Interviewer: The target is a transthyretin-like family protein: MKTVCLLLGCVLVGVNAKMQNITVKGTTICNKKRLGGVTVELWEKDTLDPNDLLASVSTSSEGEFLVKGGQNEFGSIEPFIRVIHTCNVKKSKCKRVSEYEIPKSKINGVYNMTFVTLDIHSAVDSEKC

The starting minibinder is: SNARYRLARRVLSEMSLDELYQFGREFDEMFRLTLEAMRKNPPSPRMTAKIMRQFAQVGKAYGEILREKLNQ

Predicted complex (target, then binder):
Amino acid sequence: MKTVCLLLGCVLVGVNAKMQNITVKGTTICNKKRLGGVTVELWEKDTLDPNDLLASVSTSSEGEFLVKGGQNEFGSIEPFIRVIHTCNVKKSKCKRVSEYEIPKSKINGVYNMTFVTLDIHSAVDSEKC
Amino acid sequence: SNARYRLARRVLSEMSLDELYQFGREFDEMFRLTLEAMRKNPPSPRMTAKIMRQFAQVGKAYGEILREKLNQ
Repeated sequence: MKTVCLLLGCVLVGVNAKMQNITVKGTTICNKKRLGGVTVELWEKDTLDPNDLLASVSTSSEGEFLVKGGQNEFGSIEPFIRVIHTCNVKKSKCKRVSEYEIPKSKINGVYNMTFVTLDIHSAVDSEKC
Repeated sequence: SNARYRLARRVLSEMSLDELYQFGREFDEMFRLTLEAMRKNPPSPRMTAKIMRQFAQVGKAYGEILREKLNQ
């Protein structure tokens, strides 16, 4: 049974595990200006399986967003947001993909990022054409 | 990603034939209990597919390793 649990980790636990939710809100900023129409994706990182997209929204004309999602999981979920935007892109046809980790302490609560400054590069930041 | 399948092959390849048979019985019991739990409290279609993929990956690895051991 120990080896079965190692390989299937979250299967029985996933059926018996509690739902874990996260709400993330904030305002996207580019060069001190609110940036609307920005795609904000809520993801869950998974070691043995592909990452899960939990929810996706676009920022308002005033750059505001609120995204909520959840998943049943043994142990803590590993949430992050992925922001797809055009702030400071080098070529007009390209988009930047900026990722921000969500503190585990905010699971089952609200992570208010206040201002997400897209002109500053996050630890995971790339430009895609 | 096939990470679960690759891990399963690595772990199972180190087992004796007796250990593999025991694993098979425990795997079948886990699958039975999971199906019963899902019947009583059905998960979403997305979660159902994820659970079934996990079992399929481990089951595939098990069958391959068992066949390989029996052919040695």

Designer: The structures and binding effects described here may be plausible, but all are computed, not measured.

Interviewer: The first step changes the binder's M to Q at position 30 and Q to R at position 54. What happens?

Designer: The modelled interface improves, and this becomes the template, the best design so far. In helix 3, Q54 hydrogen-bonds to target D49. The longer, positive R54 forms salt bridges with target D46, D49 and E73 and hydrogen-bonds to the backbone of L8. In helix 2, Q30 keeps methionine's contact with target V4 but loses L12. Arginine probably drives the gain, though the changes come together.

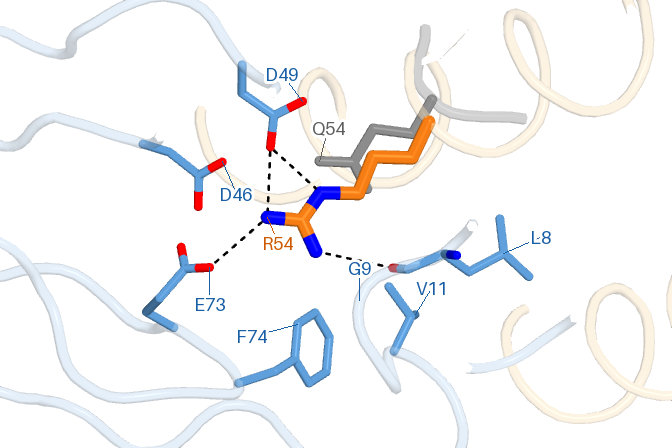
Q to R at position 54 near target L8, D46, D49 and E73, with the old side chain gray, the new one orange and target residues blue. Throughout, dashed lines are the polar contacts of just the one model drawn; the text counts only contacts that most of the models share.

Interviewer: What about F to M at position 23, R to M at 46 and K to S at 50?

Designer: That is far inferior by the score, with no reliable placement of the binder. In the template, F23 rests against target T3, V4 and L7, R46 hydrogen-bonds to the backbone of target G70, and K50 pairs with target E44, D52 and E73. Losing an aromatic ring and positive charges may undermine both areas.

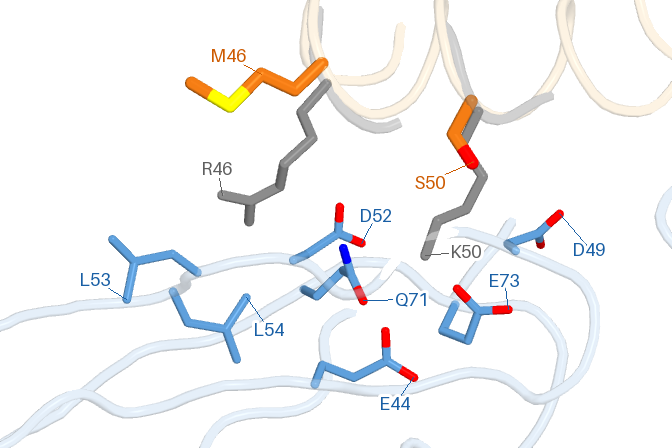
K to S at position 50 and R to M at 46, overlaid on the template's pose near target E44, D52 and E73.

Interviewer: And R to K at position 4 with M to F at 15?

Designer: The pair is predicted to weaken binding greatly, and no convincing complex emerges. R4, in helix 1, bridges to target D46 and D49, lies against L48 and hydrogen-bonds to the backbone of L7. Lysine keeps the charge but lacks arginine's branched hydrogen-bonding group. Alternatively, phenylalanine may fit poorly where the binder's loop residue M15 meets target T3.

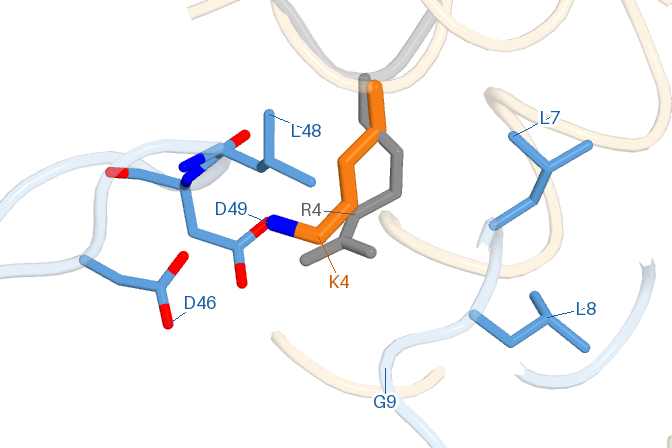
R to K at position 4, overlaid on the template's pose near target L7, D46, L48 and D49.

Interviewer: Next come R to T at position 4, Q to H at 30 and K to R at 50.

Designer: These are computed to be very unfavorable, leaving the pose uncertain. Threonine seems too short to span target L7 and D49 as R4 does. The binder's Q30 contact with target V4 and its K50 salt bridges may suffer too.

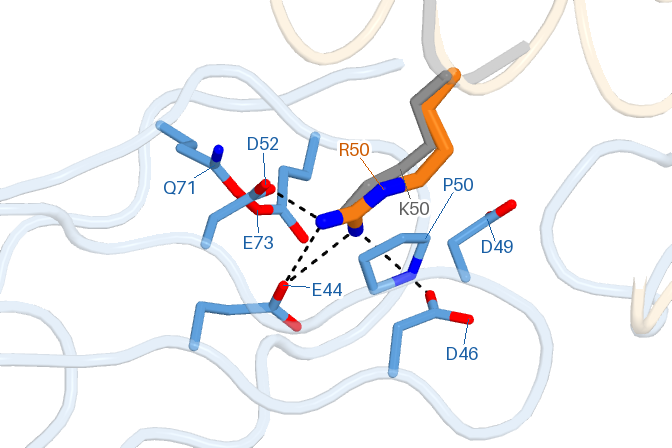
K to R at position 50, with target E44, D46, D52 and E73.

Interviewer: How about R to M at position 4, N to I at 41 and Q to F at 57?

Designer: The design is far inferior by the score and cannot be placed with confidence. Binder N41 has no stable partner and Q57 only grazes target D49, so suspicion falls on position 4, where methionine offers packing but no salt bridge.

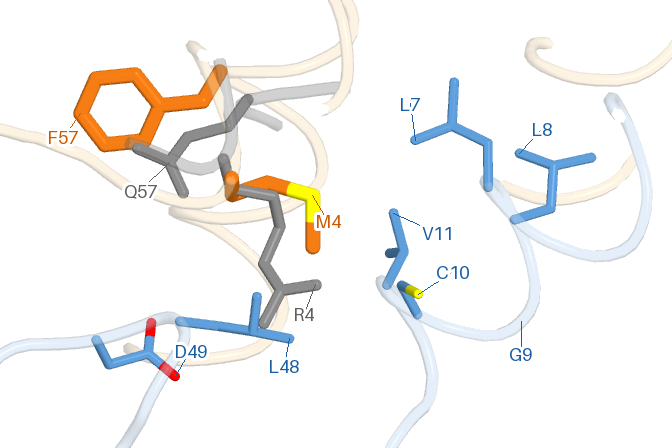
R to M at position 4 and Q to F at 57, with target L7, L48 and D49.

Interviewer: Suppose the changes are R to I at position 4 and K to R at 50.

Designer: Predicted binding weakens sharply, again without a dependable pose. Position 50 stays positive, whereas isoleucine cannot reproduce R4's polar bonds. That suggests R4 matters, although arginine might also fit badly among the target acids around binder K50.

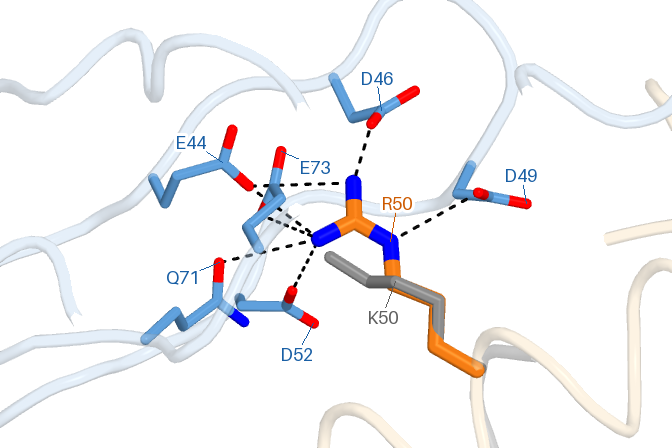
K to R at position 50, beside target E44, D49, D52 and E73.

Interviewer: What do L to Q at position 33 and I to D at 51 do?

Designer: The modelled interface deteriorates. Binder L33 lies against target L12, while Q33 finds no lasting contact. Position 51 trades target F74 for V15, putting a charge beside a nonpolar side chain. The binder also shifts, and its R4 bonds to the backbone of target L12 and V13 instead of L7. Polar residues appear ill suited to this greasy surface.

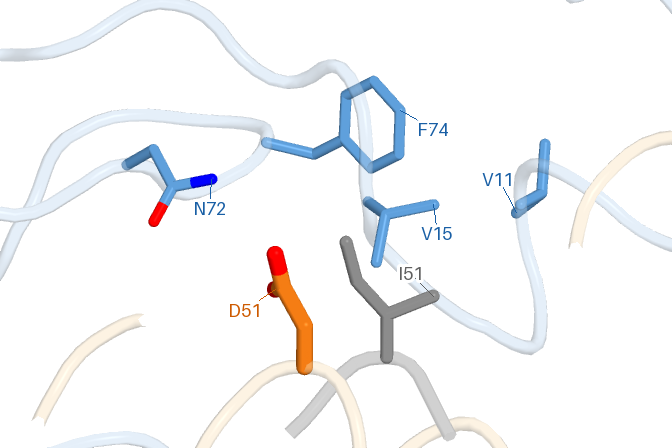
I to D at position 51, with target V11, V15 and F74.

Interviewer: Then A to V at position 8, A to K at 49 and R to E at 67?

Designer: This is far superior by the score and becomes the new template. Binder V8 touches target L7 as alanine does, with more nonpolar surface to offer. Positions 49 and 67, in helix 3, have no steady target contact before or after. Elsewhere, binder E26 gains a salt bridge to target K2 and R46 a hydrogen bond to target Q71, while binder L12, M15 and Q30 lose packing contacts. The contacts alone don't explain so large a gain.

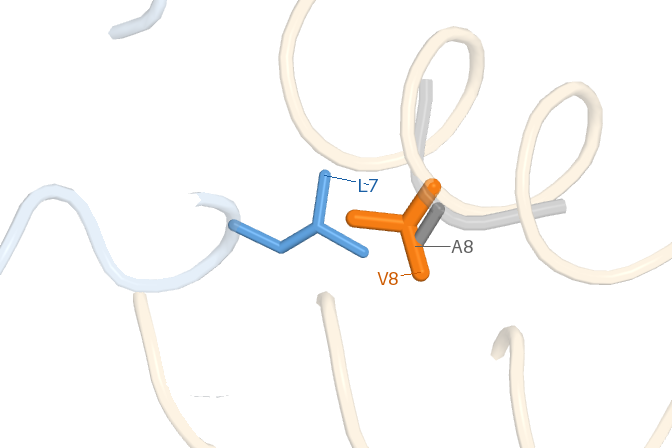
A to V at position 8, beside target L7.

Interviewer: What follows from M to I at position 15, A to V at 37 and F to Y at 55?

Designer: They are computed to be highly unfavorable, with no trustworthy pose. Binder M15 and A37 only brush the target, but F55 sits against target L8 and V11. Tyrosine may bury a hydroxyl there without a partner, though the other changes could contribute.

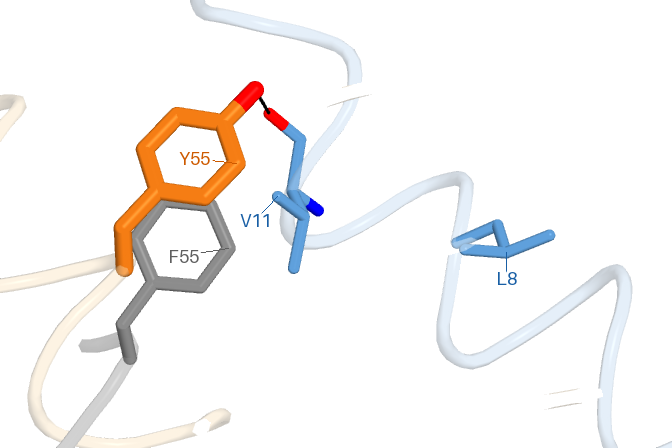
F to Y at position 55, with target L8 and V11.

Interviewer: And S to R at position 1 with T to M at 34?

Designer: The modelled interface deteriorates markedly. Binder R1 loses serine's faint contact with target L48 and P50. M34 settles against target V11, which threonine only skims, but binder F55 loses that same valine and I51 loses target V15. The longer side chain may displace better packing.

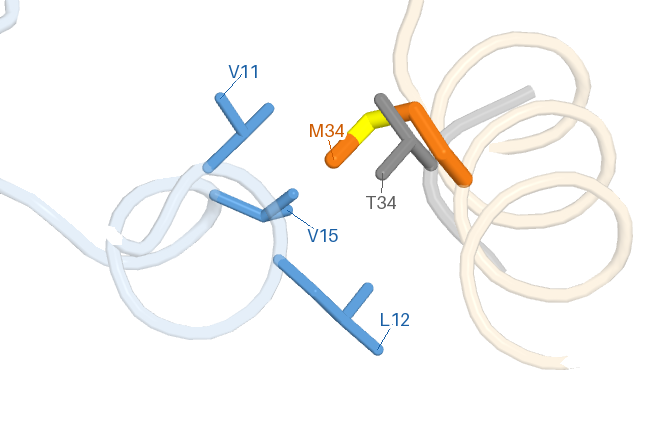
T to M at position 34, with target V11, L12 and V15.

Interviewer: How do F to L at position 27 and K to I at 50 fare?

Designer: They are predicted to weaken binding substantially. Binder L27 still meets target V4, but I50 gives up lysine's salt bridges to target E44, D46, D52 and E73 for glancing contacts. Leaving that acidic cluster without its lysine is the likelier cause.

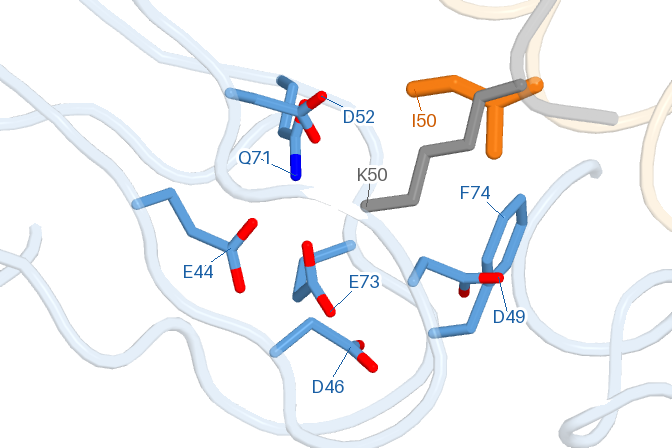
K to I at position 50, among target E44, D46, D52 and E73.

Interviewer: What of V to A at position 8 and R to K at 54?

Designer: The result is inferior by the score. Binder A8 still touches target L7. K54, however, lies against target V11, without arginine's salt bridges to D49 and E73 or its bond to the L8 backbone. Charge alone seems insufficient, although undoing the valine may also cost something.

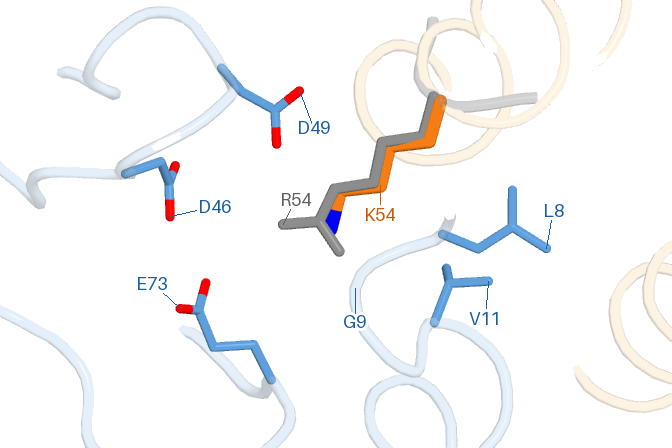
R to K at position 54, with target L8, V11, D49 and E73.

Interviewer: Now take L to H at position 33, R to N at 46 and Q to V at 57.

Designer: That set is computed to be strongly unfavorable, and the binder's position is unresolved. R46 pairs with target D52 and hydrogen-bonds to Q71 and the G70 backbone, which short, neutral asparagine is unlikely to match. Histidine may also disturb the packing of binder L33 against target L12.

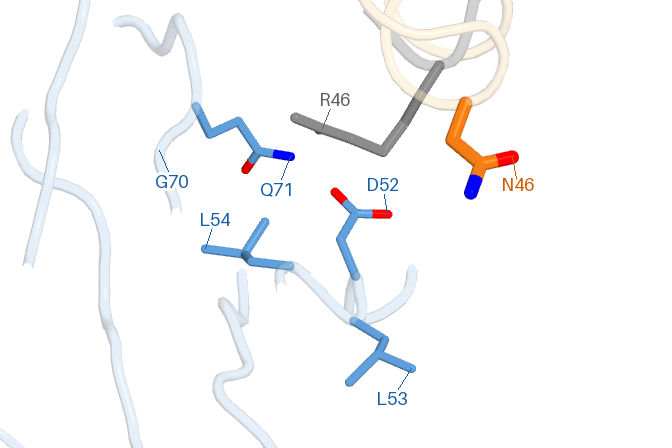
R to N at position 46, with target D52, G70 and Q71.

Interviewer: And P to E at position 45 with R to Q at 54?

Designer: The modelled interface deteriorates greatly. Neither residue at binder position 45 holds onto the target. Q54 hydrogen-bonds to target D49 but lacks arginine's salt bridges and backbone bond, and binder E26, R46 and I51 lose contacts too. This supports a role for R54, though replacing proline with an acid could matter as well.

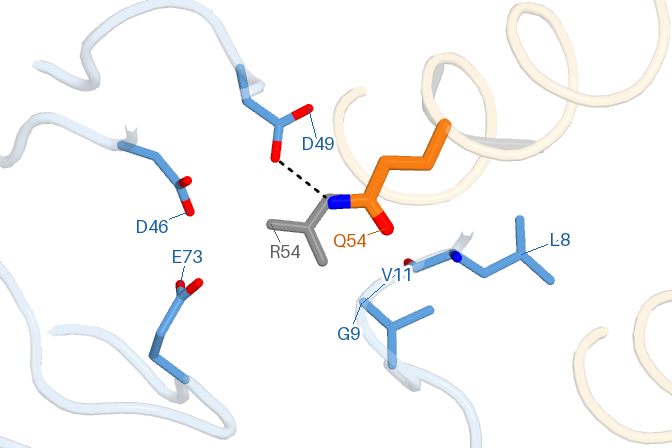
R to Q at position 54, with target L8, D46, D49 and E73.

Interviewer: What happens with R to L at position 4 and V to I at 8?

Designer: The variant is far inferior by the score, with no credible arrangement of the complex. Leucine cannot replace R4's salt bridge to target D49, and isoleucine may crowd target L7. Every replacement of R4 so far fares badly, but always alongside other changes.

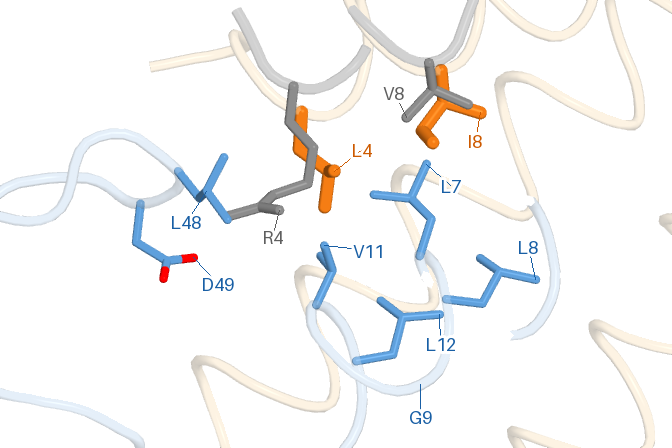
R to L at position 4 and V to I at 8, with target L7, L48 and D49.

Interviewer: How about F to N at position 27 and A to H at 37?

Designer: Binding is predicted to weaken severely, and no clear pose is found. Asparagine removes the hydrophobic ring that meets target V4. Histidine may be too bulky or polar where binder A37 just reaches target L12, V15 and N16.

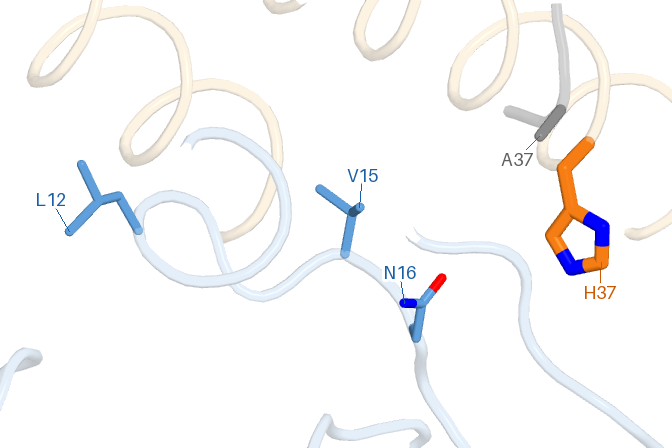
A to H at position 37, with target L12, V15 and N16.

Interviewer: Next are L to K at position 33, R to Q at 54 and K to D at 60.

Designer: Together they are computed to be very unfavorable, with no reliable docking. Binder K60 has no stable target contact to lose. More plausibly, the cost comes from removing R54's salt bridges and placing a charge where L33 meets target L12.

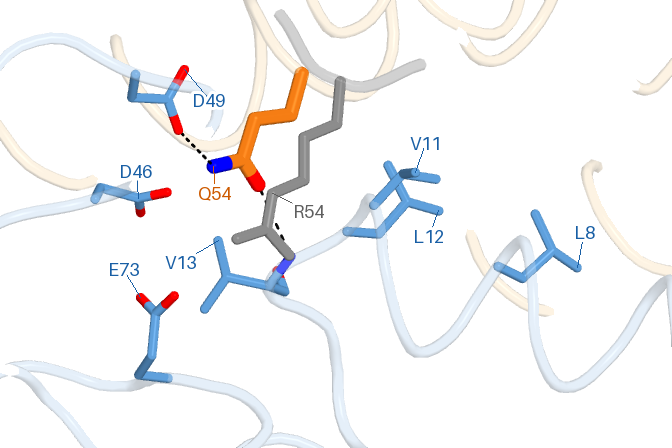
R to Q at position 54, near target L8, V11, D49 and E73.

Interviewer: And F to Q at position 23 with A to I at 37?

Designer: This is far inferior by the score, and its pose is uncertain. Glutamine probably cannot cover target T3, V4 and L7 as the binder's F23 ring does. Position 37 may also be short of room, since valine, histidine and isoleucine all accompany large losses, though none appears alone.

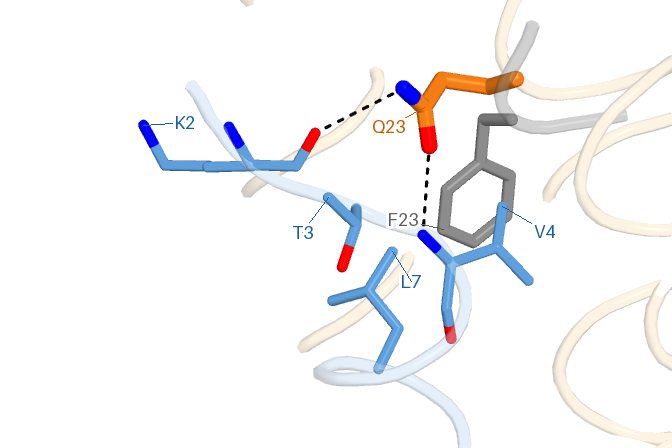
F to Q at position 23, with target K2, T3, V4 and L7.

Interviewer: Which design comes out best overall?

Designer: The template from step eight, which is far superior to the start by the score and has a confidently predicted interface. It carries A to V at position 8, M to Q at 30, A to K at 49, Q to R at 54 and R to E at 67.

Its sequence is: SNARYRLVRRVLSEMSLDELYQFGREFDEQFRLTLEAMRKNPPSPRMTKKIMRRFAQVGKAYGEILEEKLNQ

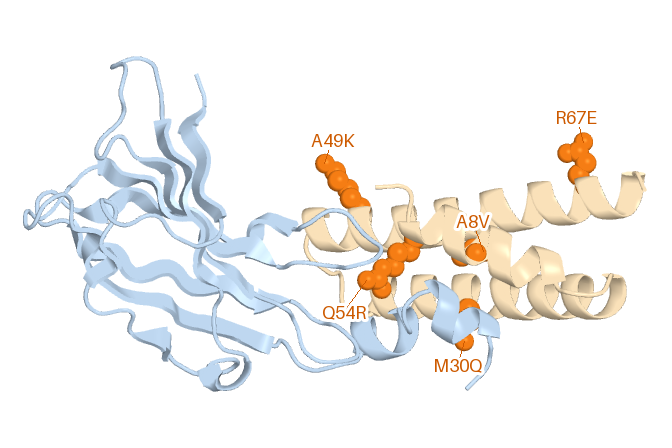
The whole final complex, with the target pale blue, the binder pale orange and side chains that differ from the start as orange spheres.

Interviewer: So what does this target want from a binder?

Designer: The predictions favor long, positive side chains facing its acidic patch: binder R4 at target D49, R46 at D52, K50 among E44, D46, D52 and E73, and R54 at D49 and E73. Arginine seems preferable at 4 and 54, where it also hydrogen-bonds to the backbone of the target's helix.

Along that hydrophobic helix, from target T3 to V15, they favor nonpolar packing by binder L7, V8, V11, F23, F27, L33, I51, F55 and V58, with binder E26 pairing with target K2 at the edge.

Because the changes come in groups, each single-position preference is an inference. With that limit, the predictions argue against removing those positive charges, swapping arginine for lysine at 4 or 54, putting polar groups on the hydrophobic face, or adding bulk at 34 and 37.